HypC is a small bacterial protein that assists hydrogenase assembly. The site addressed here by a nanobody spans several strands and adjoining loops, with both hydrophobic and polar side chains.

Target sequence: MCLSIPARVDEIEGNSAICTVGNSSYKASLELLTPEEVQVGDYVLIHTGFAIQKLDEVDAMETLKTFNDFKTLNEQMDQEEKDNNTHLI

Starting nanobody: QVQLQESGGGLVQAGGSLRLSCAASGRTDSIILTGWYRQAPGKEREFVATIFSDGITHYADSVKGRFTISRDNAKNTVYLQMNSLKPEDTAVYYCAAVTEEVLRYGGPPGFEQGYWGQGTQVTVSS

Predicted starting complex, target first:
């Protein structure tokens, strides 16, 4: 939830985009970025459903690598937290 | 559920500074981001700056380096420090907040689903 997700922009309609991360699709708002800065095929960082940065190709590759490393760690931590949250109030 | 109240607007000379405040009340723990928009006469409303609940900030290109957004969690207040003001910064400034509720309904989030203040006038004279 506190990580930014790197994603490829697949479709744009107005200030909204459909983006892909691996095999998953996400809807994101583009309203924080400069109009027309983002085009289909570009990569963006998504935070809380908002695109906050356009990535160039080198930055996208580096960010995807880092995201995949953190995704693996977060999946382990999220599973542990869900197990613990079943017993917390 | 969330109420926002702006303050701090006024008249200032070009090159001067002004700090806007946005005090939030109600279900403030549900806010995921708070931001500022502005609307000058005859123009469409434009994004200025935002701060996410985790502290990440974002600025429109036109204000980068001159404006700083910050938050005081104890006061539930977001500030916009505006330095090196120009006549083109003259506008009504609106505070807006988006809550977790928009994430539950499946569409892309946006400030159009958010809560808005009444606006505060900033006038920068040459």
């Amino acid at each position: 939830m506190c990580l930014s997700i790197p994603a490829r922009v697949d479709e744009i309609e107005g200030n909204s985009a459909i983006c892909t991360v691996g095999n998953s699709s996400y809807k994101a708002s583009l309203e924080l970025l400069t109009p027309e800065e983002v085009q289909v095929g570009d990569y963006v960082l998504i935070h809380t459903g908002f695109a906050i940065q356009k990535l160039d190709e080198v930055d996208a590759m580096e960010t995807l690598k880092t995201f995949n490393d953190f995704k693996t760690l977060n999946e382990q931590m999220d599973q542990e937290e869900k197990d613990n949250n079943t017993h917390l109030i | 559920q969330v109420q926002l109240q702006e303050s701090g607007g006024g008249l200032v000379q070009a090159g001067g500074s002004l700090r806007l405040s946005c005090a939030a009340s109600g279900r403030t723990d549900s806010i995921i981001l708070t931001g500022w928009y502005r609307q000058a006469p005859g123009k469409e409303r434009e994004f200025v700056a935002t701060i996410f609940s985790d502290g990440i900030t974002h600025y429109a290109d036109s204000v980068k380096g001159r404006f700083t957004i910050s938050r005081d969690n104890a006061k539930n207040t977001v500030y916009l420090q505006m330095n090196s003001l120009k006549p083109e910064d003259t506008a009504v400034y609106y505070c807006a907040a988006v809550t977790e509720e928009v994430l539950r309904y499946g569409g892309p989030p946006g400030f159009e689903q958010g809560y808005w203040g009444q606006g505060t006038q900033v006038t920068v004279s040459s």

All structures and effects on binding described here were inferred by computation, and none was measured. Numbering runs sequentially along each chain and follows no antibody scheme. Each design was made from the parent, meaning the best design up to that point.

In the starting nanobody, CDR2 lay against target L32, H47, T48, F50 and I52, while CDR1 touched target T48 and F50. CDR3 met target K27, A28, E31, G49 and F50, and the framework reached target L32 and T34.

## Design 1

I32Q/I56G/G110N left predicted affinity about the same, and the parent was kept. Replacing the isoleucines removed the packing of CDR1 position 32 against target T48 and of CDR2 position 56 against target H47. In CDR3, N110 only grazed the target. Binder F111 gained contact with target E31, while binder F52 lost contact with target L32.

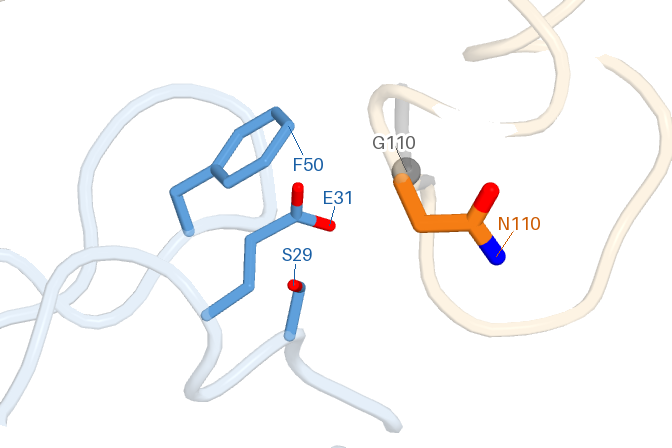
G110N is shown beside target S29, E31 and F50, with the old residue in gray, the new in orange and the target residues in blue. Dashes in these pictures mark polar contacts in a single prediction; some don't hold up in repeat predictions, and the text doesn't count them.

## Design 2

I32L/G107P/P109A was expected to hurt and was not retained. In the parent, I32 had rested on target T48 and CDR3 P109 on target G49 and F50. Adding one proline and removing another may have reshaped CDR3, but the variant could not be placed reliably on HypC.

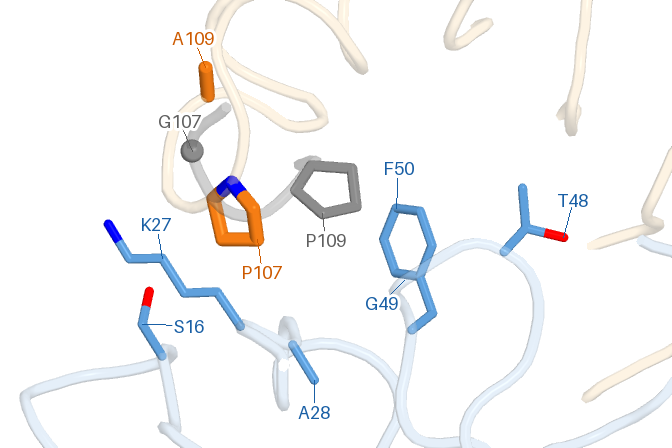
P109A and G107P are overlaid on the parent's pose, with target S16, K27, A28, T48, G49 and F50.

## Design 3

Predicted affinity was lower with D54P, and the binding mode became uncertain. CDR2 D54 had formed a hydrogen bond with target H47. Proline cannot supply that side-chain bond and also restricts the backbone, either of which could explain the loss.

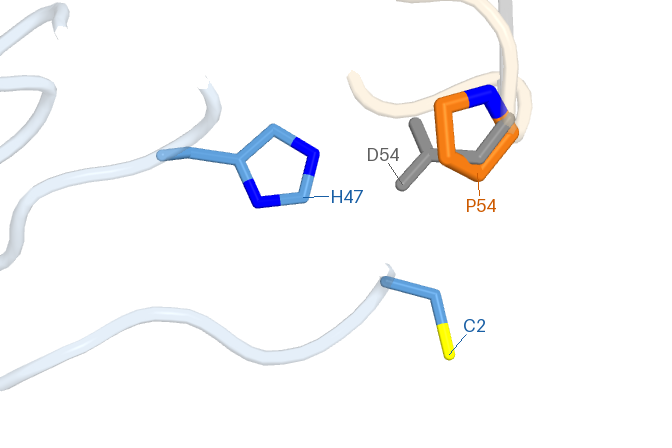
D54P is superimposed on the parent's pose near target C2 and H47.

## Design 4

D54T/H58Q/F111R was computed to be unfavorable, with no dependable model of the complex. All three original residues had made hydrogen bonds: D54 to target H47, CDR2 H58 to the backbone of target L32 and I52, and the backbone of CDR3 F111 to target E31. Their contributions could not be separated.

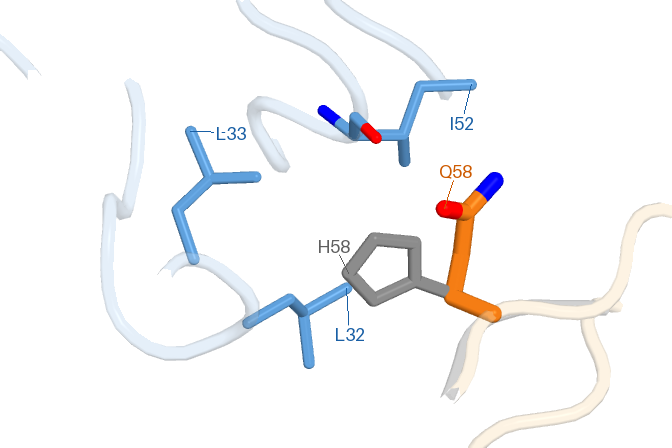
H58Q is overlaid on the parent's pose beside target L32, L33 and I52.

## Design 5

The L103W/G107I/G110E variant was expected to be a weaker binder. These CDR3 positions had only brushed target T48, K27, E31 and F50, and their new contacts were uncertain. Added bulk may have distorted the loop, or binder E110 may have been repelled by target E31.

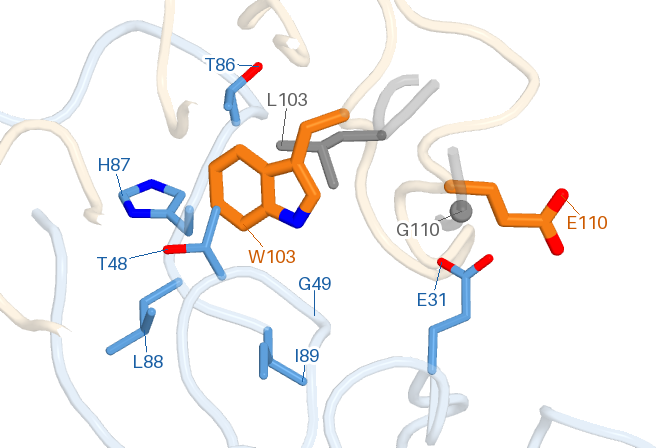
L103W and G110E are shown with target E31, T48, G49 and T86 through I89.

## Design 6

G110N alone was expected to help, and this design became the parent. Like the glycine, N110 made only glancing contact with target E31 and F50, so the contacts did not explain the gain. The result suggested that I32Q and I56G, taken together, had offset this benefit in design 1.

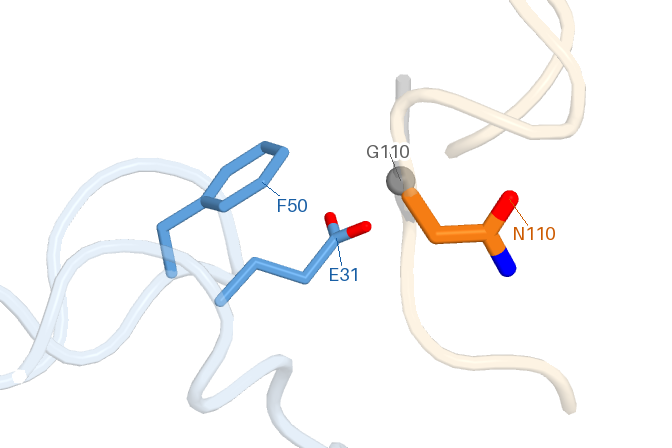
G110N is shown beside target E31 and F50.

## Design 7

D54Q was computed to be strongly unfavorable, leaving no well-defined bound arrangement. Glutamine can form hydrogen bonds, but it is neutral and longer than aspartate, and may have been poorly suited to pairing with target H47.

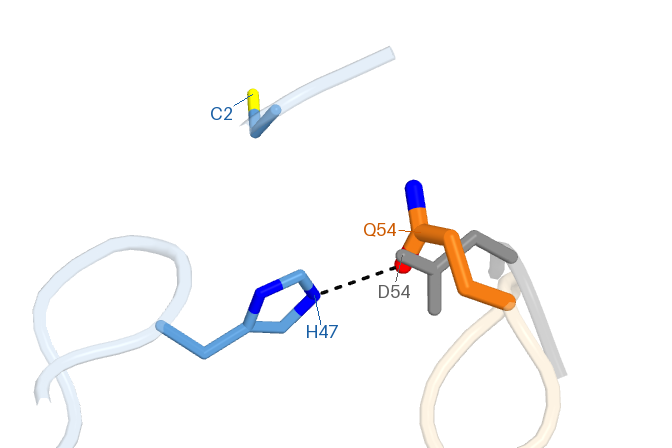
D54Q is shown with target C2 and H47.

## Design 8

With F52M/I56T/G107Y, predicted affinity was far lower and the nanobody's placement was unresolved. CDR2 F52 had nestled among target L32, H47, T48, F50 and I52, with binder I56 also against H47. Losing the central aromatic ring was a plausible cause, although the other substitutions could have contributed.

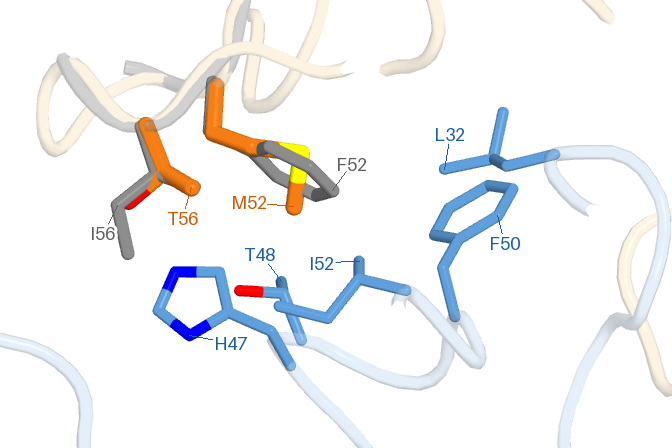
F52M and I56T are overlaid on the parent's pose among target L32, H47, T48, F50 and I52.

## Design 9

I56L/N110S/E112Y was expected to give a much stronger binder and was carried forward. L56 kept the contact with target H47 and also reached target I52, extending the hydrophobic packing. S110 formed a hydrogen bond to target E31 that asparagine had not made, consistent with a small hydroxyl donor suiting a carboxylate. CDR3 Y112 remained peripheral, and binder F111 shifted its packing from target F50 to L32.

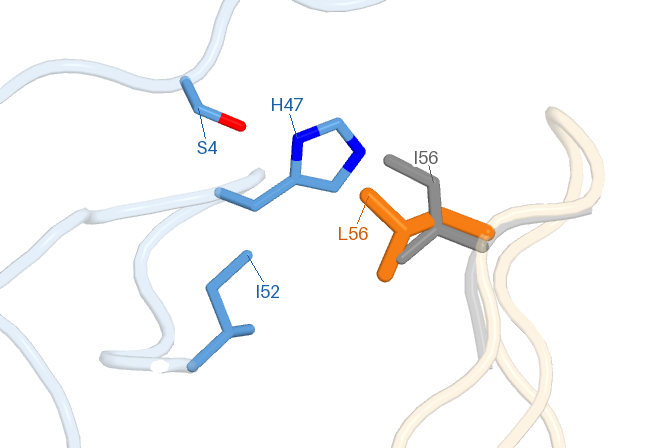
I56L is shown with target S4, H47 and I52.

## Design 10

The reversion Y112E was computed to be roughly neutral, so the parent kept Y112. Either residue only skimmed target E31, although binder F111 regained contact with target F50. The gain in design 9 therefore probably came from I56L, N110S or both.

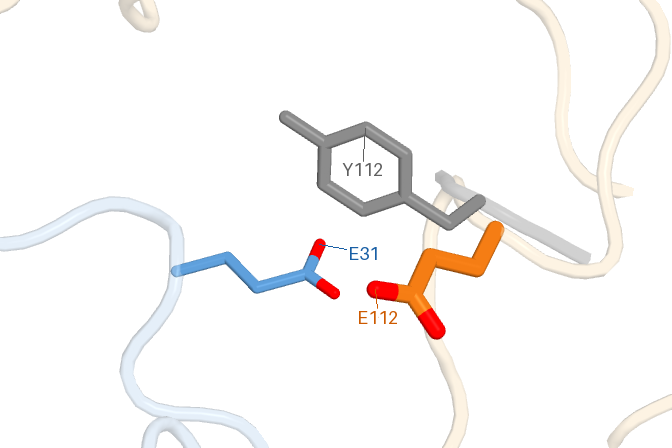
Y112E is shown beside target E31.

## Design 11

H58L/P109A/F111Y was expected to hurt greatly and yielded no trustworthy complex. H58 had engaged target L32 and I52, and F111 target E31 and L32. P109 had lain against target G49 and F50, its backbone hydrogen-bonded to target S29. Both designs containing P109A fared poorly, but neither isolated it.

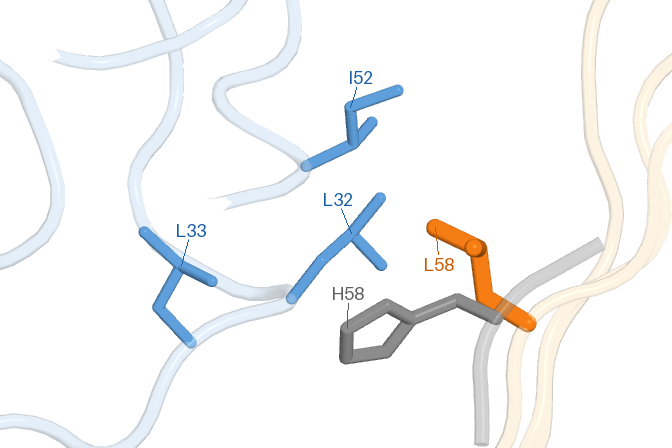
H58L is shown with target L32, L33 and I52.

## Design 12

Predicted affinity was far lower with D54E, and no contacts could be assigned with confidence. Glutamate preserved the charge while adding a methylene group. Together with the proline and glutamine results, this suggested that the bond to target H47 depended on aspartate's particular reach and geometry.

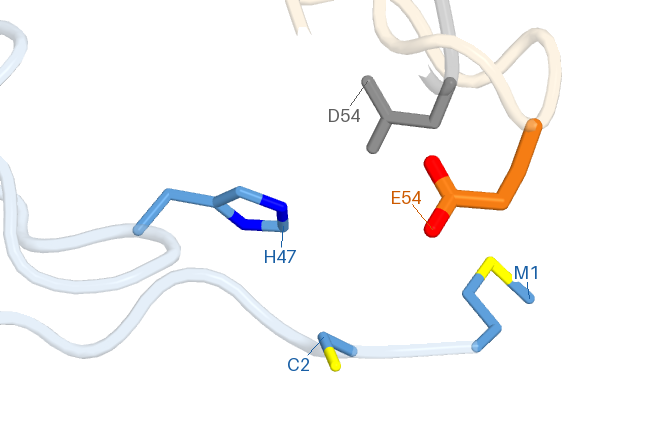
D54E is shown with target M1, C2 and H47.

## Design 13

G107M/F111R/Y112Q was computed to be highly unfavorable, and the interface was poorly defined. Arginine put a charge where F111 had leaned on hydrophobic target L32, while methionine replaced a flexible glycine near target K27. Either seemed a likelier cause than Y112Q, since that position had tolerated glutamate.

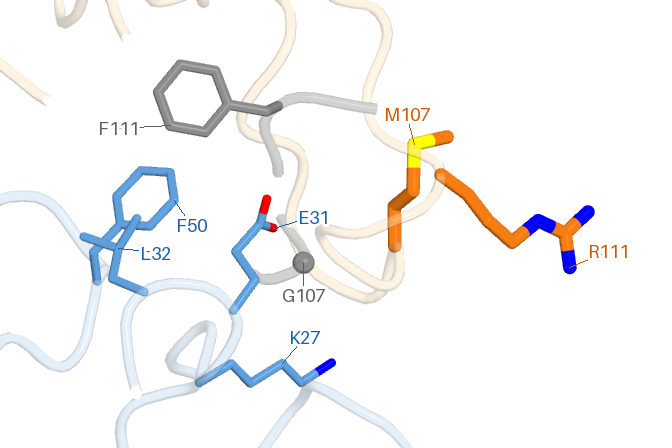
F111R and G107M are superimposed on the parent's pose with target K27, E31, L32 and F50.

## Design 14

The T50N/F52M/Y112F variant was expected to be a much weaker binder and had no reliable orientation on HypC. CDR2 T50 and F52 had both covered target L32. A more polar residue at 50 and the missing ring at 52 may have loosened this packing, though neither was tested alone.

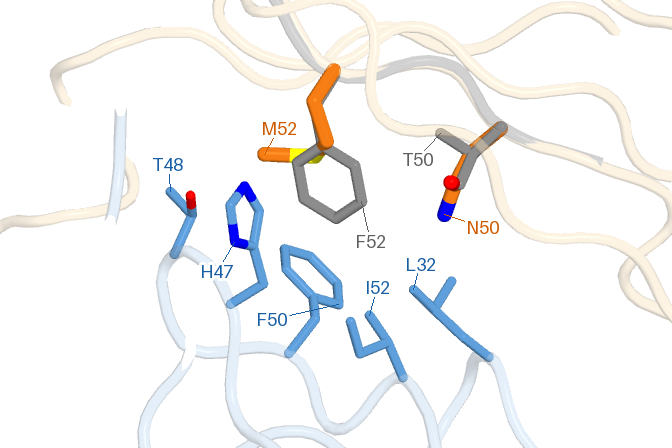
F52M and T50N are overlaid on the parent's pose among target L32, H47, T48, F50 and I52.

## Design 15

Predicted affinity was higher with H58V, which was carried forward. Valine gave up histidine's hydrogen bonds to the backbone of target L32 and I52 but still packed against both residues. Those bonds thus appeared dispensable, perhaps because a compact nonpolar side chain suited these aliphatic neighbors. Leucine and glutamine had been tried here only alongside other substitutions.

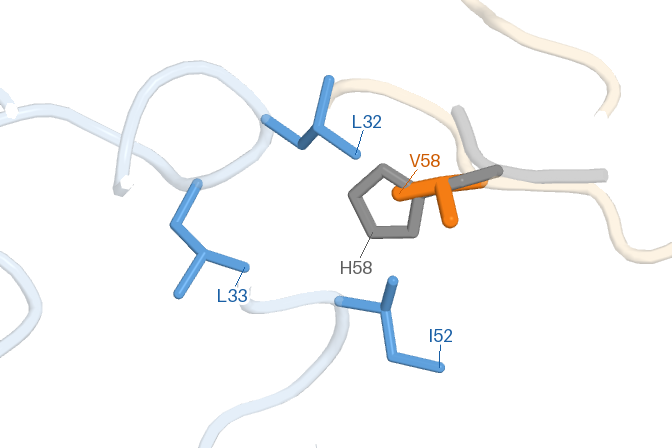
H58V is shown beside target L32, L33 and I52.

## Design 16

T50Y was expected to hurt substantially and was not retained. Tyrosine still contacted target L32, but framework D61 lost both its hydrogen bond to target T34 and its proximity to the like-charged target E37. The larger ring may have wedged this edge of the interface apart.

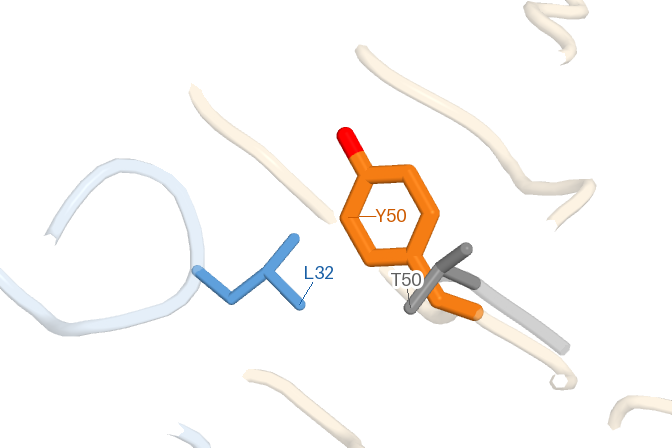
T50Y is shown beside target L32.

## Overall best design and target preferences

Design 15 ranked best, differing from the start by I56L/H58V/G110S/E112Y. Its predicted affinity was far higher than that of the starting nanobody, and its interface was modelled with moderate confidence.

Final sequence: QVQLQESGGGLVQAGGSLRLSCAASGRTDSIILTGWYRQAPGKEREFVATIFSDGLTVYADSVKGRFTISRDNAKNTVYLQMNSLKPEDTAVYYCAAVTEEVLRYGGPPSFYQGYWGQGTQVTVSS

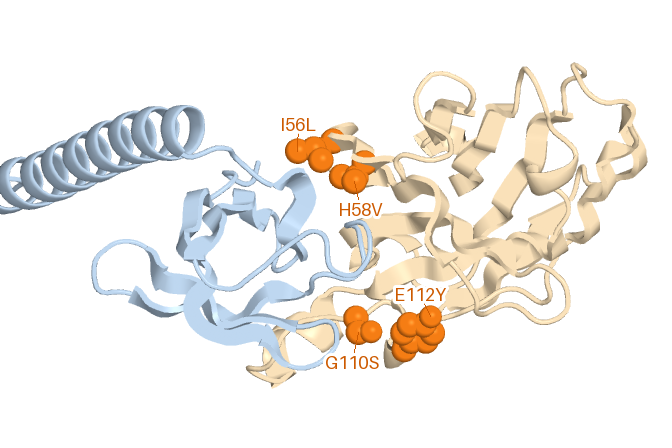
The final complex is shown with HypC in pale blue, the nanobody in pale orange and the side chains that differ from the start as orange spheres.

The predictions favored a CDR2 closely fitted to the hydrophobic patch of target L32, F50 and I52. The best arrangement had a small threonine at binder position 50, phenylalanine at 52, leucine at 56 and valine at 58, flanked by binder L33 and F47. Aspartate at 54, paired with target H47, was preferred over every replacement tried. In CDR3, the favored design combined a serine at 110, hydrogen-bonded to target E31, with packing by P108, P109 and F111, while position 112 accepted either tyrosine or glutamate.

The clearest changes to avoid were replacing binder D54, even with glutamate, and placing a bulky ring at position 50. Designs that replaced binder F52, G107, P109 or F111 also had consistently lower predicted affinity, although that evidence came entirely from combined substitutions.